# Mutating a minibinder against ribonuclease H from Coemansia guatemalensis

The site on this ribonuclease H poses a problem of mixed chemistry. Across its strands and neighboring helices, aliphatic side chains lie among charged and polar ones, so a binder must cover nonpolar surface without stripping charges of water and leaving them unpaired. Nothing here has been assayed: all structures and all effects on binding are computed.

Target sequence, possibly one domain of the protein: MTIIYVDGSCVNVGTPNAVTAVGVYFGEGDRRNYSGKITGSIRDSNLAELEAVRRALIQLELDKPCDPNHLVIIRTDSQYAIDVVDKFSKAGARCPTSCCGVEYEIANDIVMRVRNLRCQVTLEKVRTNGGNTDHSMAHNLAIAAARA

Starting minibinder, 72 residues: SREPVGPIYLDEARGGEVFVRVERDGDRFSARVVEPEGASPEIRALAEEMRDADAARLARLLRELRELARRQ

Predicted complex (target, then binder):
């Protein structure tokens, strides 16, 4: 079983200088760890959290786990990201003509990546009671990138 | 205490949605089929084996469910 922690953050919210970023934490010293700004026009913290899930899948594909009996859990504190992935998974990986926005692009890519991976991937909500140090590592990676 | 794990979709041909709700308690998992639509009896029977599983067993049973759904 592999557990991946993700965080999407936005600094300077509501200003022209707003920056969104992603942190992905596989574990200490893991080469798949990621810290980076989100390029383009995303300035919404919810969309940043959704992008963080997509980035986790991209980083996971670096090793391309080939074992179909392997479970991967992506842990997020974003109920928004969980609900969006849930909604788009139920609708299938199809674009209705009326919903071709950024949320759809990210969510559709997530669903397609999950379906195409050999391992089994699912999401889990991180409890926000302050006891999860590994989620704090993902948060620190996102903030570091946003404030660079 | 139990934590919900996100949904796992079994891609039935063309438009059947098979939705498996998974919950985790430490290193143990439980799963059940949650209808919106017609999961076959075979899919439902296989999902019942996920009532108490470790991660390796869960992943294997999920793969078998996914393969079974594709054939139907």
């Amino acid at each position: 079983m592999t557990i991946i922690y993700v965080d999407g953050s936005c600094v300077n919210v509501g200003t022209p200088n707003a920056v969104t970023a992603v942190g992905v934490y596989f574990g200490e010293g893991d080469r798949r760890n990621y810290s980076g700004k989100i390029t383009g026009s995303i300035r919404d913290s919810n969309l940043a959290e959704l992008e963080a899930v997509r980035r986790a899948l991209i980083q996971l594909e670096l090793d391309k786990p080939c074992d179909p009996n392997h479970l991967v859990i992506i842990r997020t504190d974003s109920q928004y990201a969980i609900d969006v992935v849930d909604k788009f998974s139920k609708a299938g990986a199809r674009c209705p003509t009326s919903c071709c926005g950024v949320e759809y692009e990210i969510a559709n890519d997530i669903v397609m990546r999950v379906r195409n991976l050999r391992c089994q991937v699912t999401l889990e909500k991180v409890r926000t009671n302050g006891g999860n140090t590994d989620h704090s590592m993902a948060h620190n990676l996102a903030i570091a990138a946003a404030r660079a | 205490s139990r934590e919900p794990v996100g949904p796992i979709y079994l891609d039935e041909a063309r438009g059947g949605e098979v939705f498996v709700r998974v919950e985790r308690d430490g290193d143990r998992f439980s799963a059940r089929v949650v209808e919106p639509e017609g999961a076959s009896p075979e899919i439902r029977a296989l999902a019942e084996e996920m009532r108490d599983a470790d991660a390796a067993r869960l992943a294997r049973l999920l793969r078998e469910l996914r393969e079974l759904a594709r054939r139907q």

In the starting model, the binder's N-terminal loop runs along target T122 and L123 and continues toward D86, S89 and K90. Binder R24 and F29, both in strands, meet target E124 and the M1/L71/I73 patch, respectively, while the binder's second helix lies against target P68–L71 and Q120. A script chooses the mutations, and each round is compared with the current lead, initially this design.

## Round 1: R63→L

Grafting R63→L onto the current lead loosens its predicted grip on the target. Binder R63, in the second helix, rests against target P68, whereas the leucine variant cannot be placed reliably. Leucine could in principle cover a proline ring, so arginine's reach or polar tip may matter. The mutation is dropped.

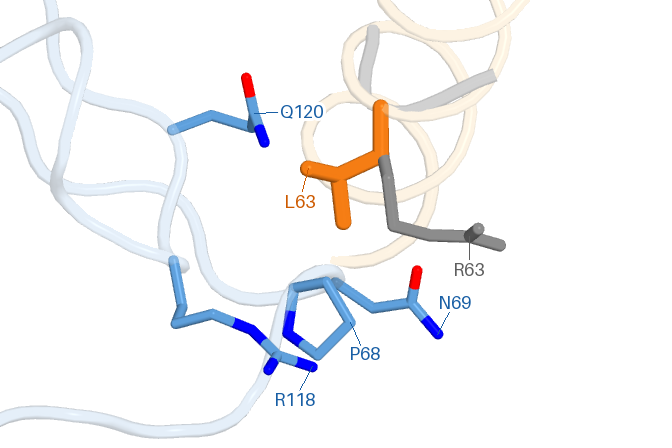
R63→L overlaid on the earlier pose near target P68, N69, R118 and Q120, with the old side chain gray, the new one orange and target residues blue. Here and below, any dashes link polar atoms that lie close in one sampled model; only those that persist from model to model count as bonds in the text.

## Round 2: R63→E

Taken alone, the R63→E variant is expected to bind less tightly than the current lead. Glutamate restores polarity beside target P68 but is shorter and oppositely charged, and the binding pose is again uncertain. Polarity alone seems insufficient, and R63 stays.

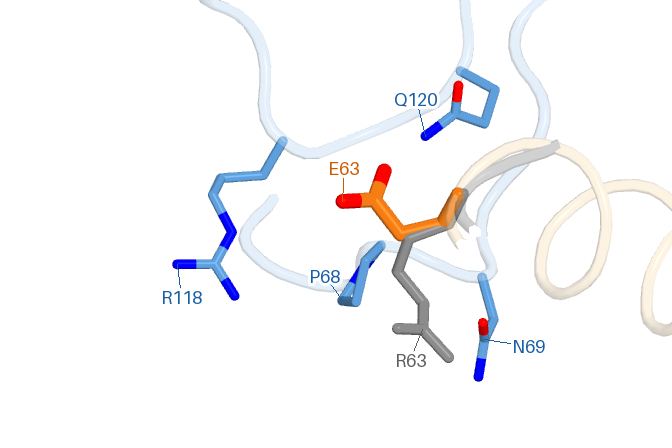
R63→E overlaid on the earlier pose, with target P68, N69, R118 and Q120.

## Round 3: V5→L

The modelled complex with the V5→L variant is tighter than that of the current lead. In the binder's loop, valine contacts target T122, and leucine extends that contact to E124. The longer side chain plausibly covers more of the strand, outweighing a lost salt bridge between binder E3 and target R75. This variant becomes the current lead.

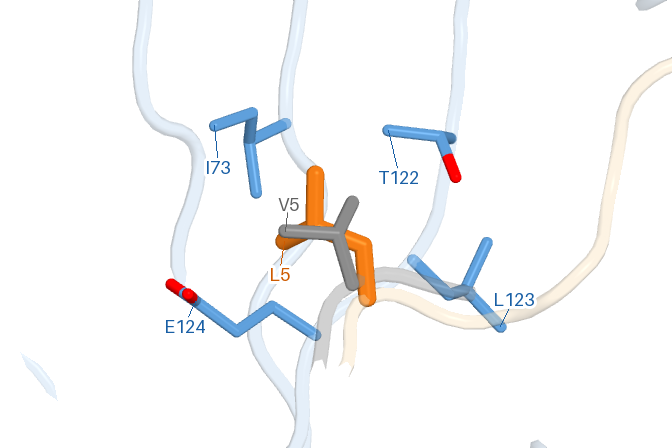
V5→L beside target I73, T122, L123 and E124.

## Round 4: A13→R

Checked in silico, A13→R looks like an upgrade. Neither alanine nor arginine at this binder loop position makes a persistent contact with the target, so the contacts do not explain the gain. R13 joins L5 in the current lead.

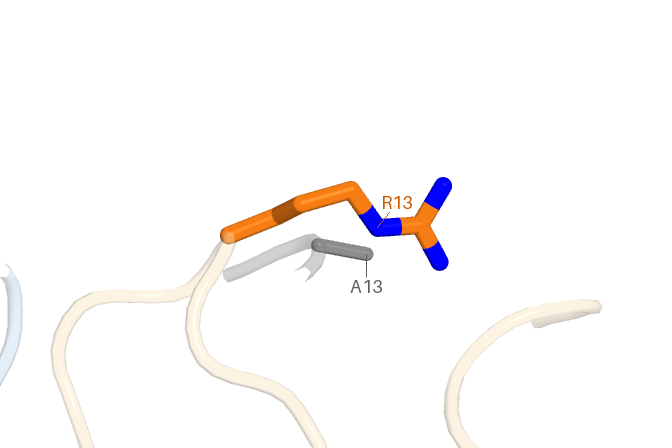
A13→R, with no target residue near enough to be drawn.

## Round 5: L5→I/A55→V

Introducing L5→I/A55→V greatly loosens the predicted grip. In the current lead, binder L5 lies against target T122 and E124, and binder A55, in the second helix, touches target M1. The variant has no dependable pose. Both new residues are β-branched, which could crowd the strand contact or strain the helix, but their effects cannot be separated. Neither is kept.

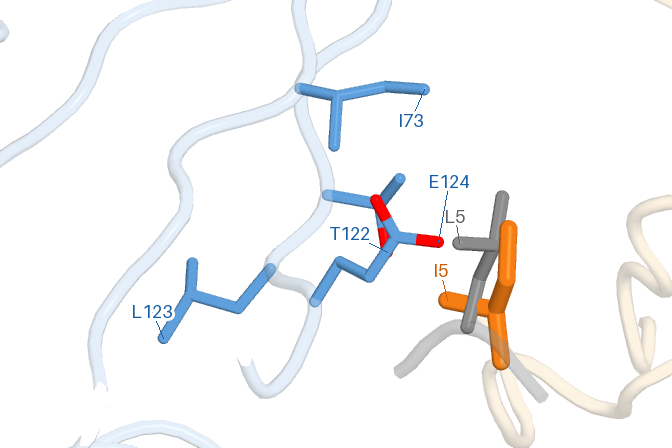
L5→I overlaid on the earlier pose, with target I73, T122, L123 and E124.

## Round 6: R60→Q

On its own, R60→Q is predicted to bind far less tightly than the current lead. Binder R60, in the second helix, only grazes target N69, yet with glutamine the placement of the binder becomes uncertain. So marginal a contact does not account for the loss. R60 is retained.

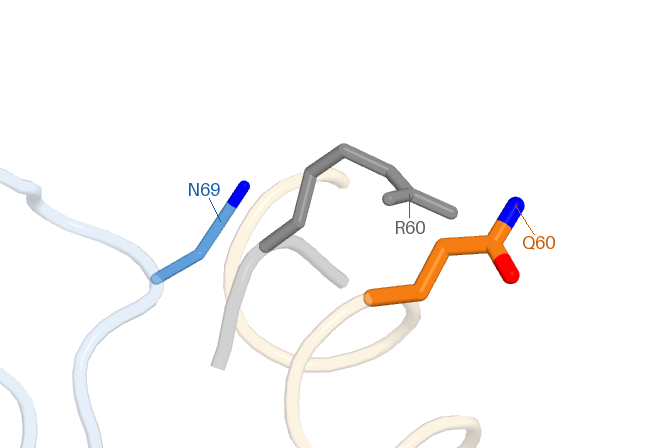
R60→Q near target N69.

## Round 7: P4→I

The computed complex with the P4→I variant is much weaker than that of the current lead. Binder P4 skims target E124, and isoleucine skims both E124 and K125. Binder E3 now also sits close to the like-charged E124. Removing proline's backbone constraint may let the loop shift into this repulsive arrangement. The mutation is discarded.

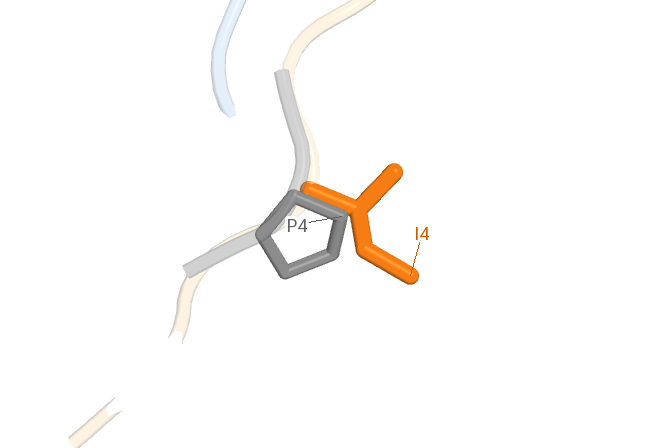
P4→I, shown without target residues because none is close enough.

## Round 8: A55→V/R63→K

In silico, A55→V/R63→K looks like a large downgrade. Binder A55 and R63 contact target M1 and P68, respectively, and their replacement leaves no trustworthy pose. Lysine keeps the charge but lacks the guanidinium group, while valine adds bulk. Both positions have featured in earlier losses, so either could be responsible. The current lead stands.

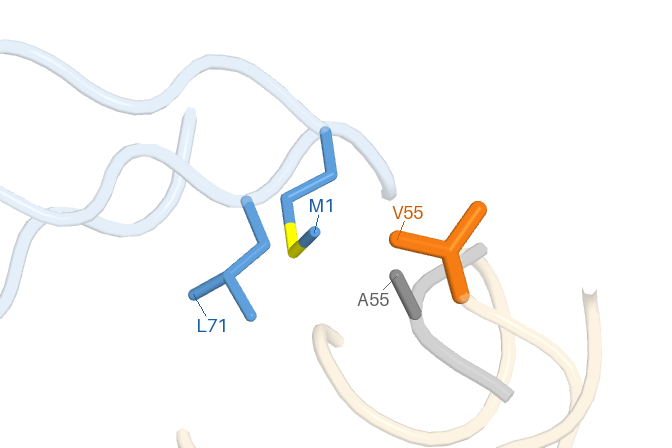
A55→V beside target M1 and L71.

## Round 9: E12→Y

Placing E12→Y in the current lead weakens its predicted hold. Binder E12 lies against target R115, whereas tyrosine finds no lasting partner. Elsewhere, binder D11 gains a salt bridge to R115 and binder E17 meets target K90. These apparently do not compensate for exchanging an engaged side chain for an unengaged ring, and the mutation is dropped.

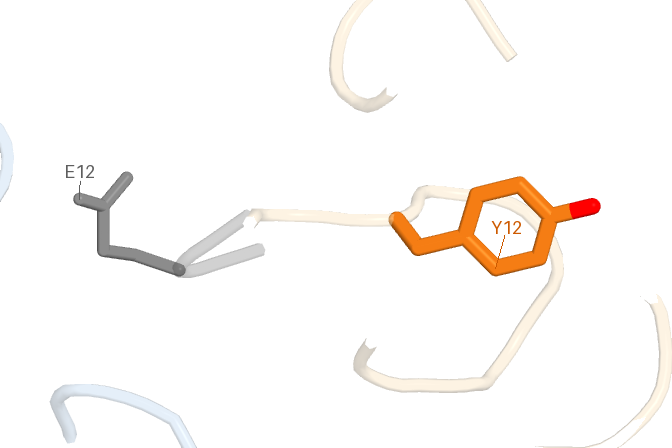
E12→Y with the old binder overlaid on the new pose and no target residue close enough to draw.

## Round 10: Y9→I/A59→Y

The Y9→I/A59→Y variant is expected to bind far less tightly than the current lead. Binder Y9 hydrogen-bonds to target D86 and contacts S89 and K90, while binder A59 sits against target N69, H70 and L71. The variant's pose is unresolved. Isoleucine has no hydroxyl to offer, and tyrosine may not fit the space alanine occupies, but neither is tested separately. Both are discarded.

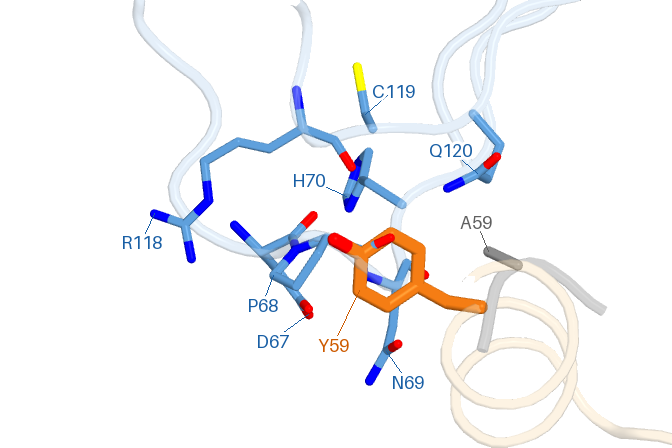
A59→Y overlaid on the earlier pose, with target residues including P68, N69, H70 and Q120.

## Round 11: E12→W/L62→S

The complex with the E12→W/L62→S variant is predicted to be much weaker than that of the current lead. The original binder residues contact target R115 and Q120, respectively, and no reliable arrangement emerges without them. Tryptophan may suit the loop as poorly as tyrosine, and serine removes nonpolar surface from the second helix; either could contribute. Neither is carried forward.

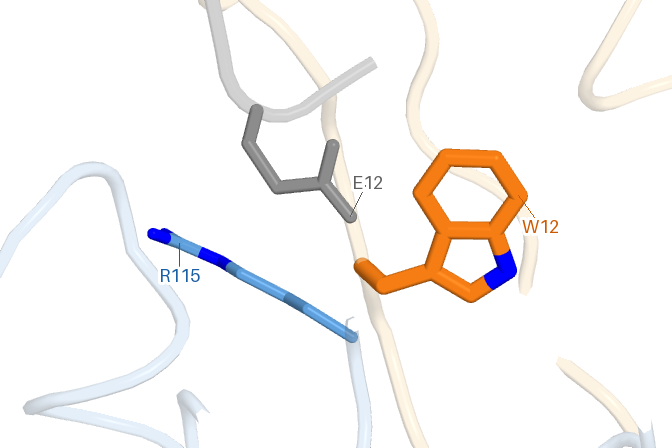
E12→W overlaid on the earlier pose near target R115.

## Round 12: E12→L/A55→S

Evaluated computationally, E12→L/A55→S looks like a downgrade. Binder L12 preserves the contact with target R115, and binder S55 touches target L71 as well as M1. Contacts persist, but their chemistry may be poorer: leucine offers arginine no polar partner, and serine brings a hydroxyl to a nonpolar patch. The pair is dropped, with neither singled out.

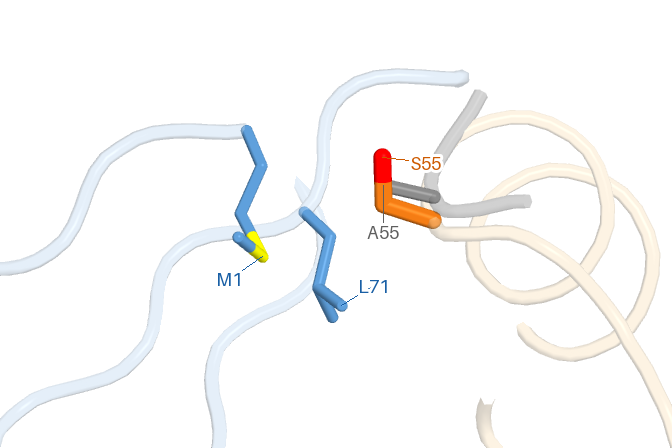
A55→S beside target M1 and L71.

## Round 13: G6→Y/E12→Q

Grafting G6→Y/E12→Q onto the current lead greatly improves its predicted grip. Binder G6 hydrogen-bonds through its backbone to target T122 and L123. Tyrosine keeps the L123 bond and lays its ring against target I82 and L123. Binder Q12 contacts target K90 instead of R115.

The intervening loop also rearranges. Binder I8 gains contacts with target V85 and V114 and a backbone hydrogen bond with V121, while binder P7 leaves target D86 and binder Y9 stops resting against S89. Greater nonpolar burial and longer backbone pairing probably drive the gain, although this round alone cannot apportion it. Both mutations enter the current lead.

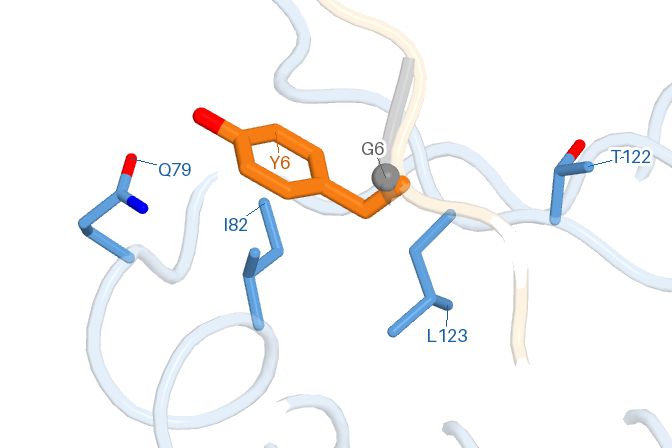
G6→Y among target Q79, I82, T122 and L123.

## Round 14: E3→N

Taken alone, the E3→N variant is predicted to bind about as tightly as the current lead. Binder E3 now forms a salt bridge with target R127. Asparagine instead lies against target E124 and hydrogen-bonds to it and to the K125 backbone. The two sets of polar interactions seem roughly equivalent, and E3 is kept.

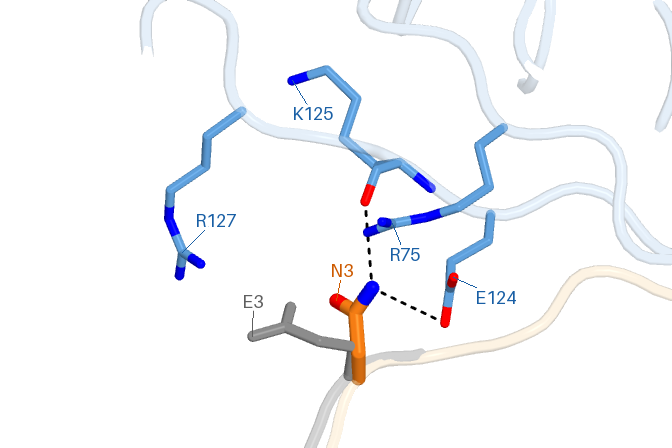
E3→N near target R75, E124, K125 and R127.

## Round 15: Y6→G

The modelled complex with the Y6→G variant is far weaker than that of the current lead. Glycine keeps the backbone bond to target L123 and regains the one to T122, but the ring's contacts with I82 and L123 vanish. Binder P7 and Y9 return to target D86 and S89, and binder I8 loses target V85, V114 and V121. Because Q12 is still present, this reversal ties the loop rearrangement to Y6, which is retained. Any separate benefit of Q12 remains unknown.

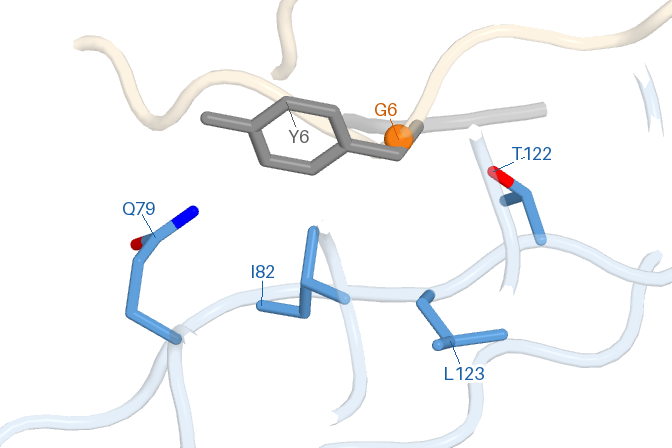
Y6→G among target Q79, I82, T122 and L123.

## Round 16: R24→I/R66→S

Checked in silico, R24→I/R66→S looks like a major downgrade. Binder R24, in the first strand, contacts target I73 and forms a salt bridge with E124, despite the nearby positive charge of R75. Binder R66, in the second helix, hydrogen-bonds to target Q120. The variant cannot be positioned with confidence. Its shorter side chains probably forfeit these polar links, though the share of each is unknown. Both arginines stay.

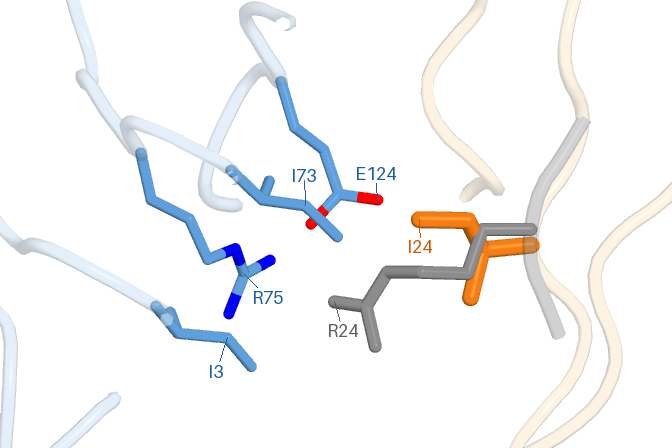
R24→I overlaid on the earlier pose, with target I3, I73, R75 and E124.

## The resulting design

The best design is the round 13 variant, carrying V5→L/G6→Y/E12→Q/A13→R. It is predicted to bind far better than the starting design, and its interface is modelled with confidence.

Final sequence: SREPLYPIYLDQRRGGEVFVRVERDGDRFSARVVEPEGASPEIRALAEEMRDADAARLARLLRELRELARRQ

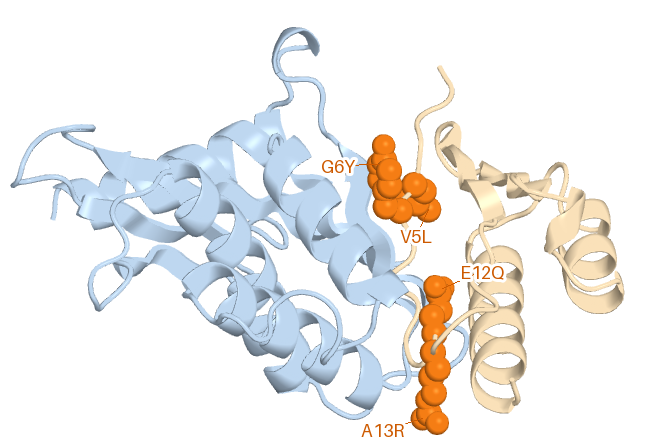
The whole final complex, with the target pale blue, the binder pale orange and side chains that differ from the start as orange spheres.

## What this target wants from a binder

The predictions favor a loop that pairs its backbone with target V121 and L123 while covering the adjacent nonpolar surface. The clearest preference is for tyrosine over glycine at binder position 6, against target I82 and L123, which accompanies the seating of binder I8 against V85 and V114. Leucine is favored over valine at position 5, beside target I73 and E124. In the final model, binder L10 also covers target V111, and binder D11 pairs with R115.

Elsewhere, the predictions favor keeping binder F29 and the small A55 and A59 against the surface around target L71, L62 against Q120, and the long, polar R24 and R66 toward E124 and Q120. This evidence is less direct, coming from contacts or paired mutations. Binder position 3 accepts either glutamate or asparagine.

Changes to avoid, according to the models, include replacing binder P4, R60 or R63 and putting large hydrophobic residues at position 12. Sparse contact does not make a position free to change: P4 and R60 scarcely meet the target, yet replacing either carries a large predicted cost.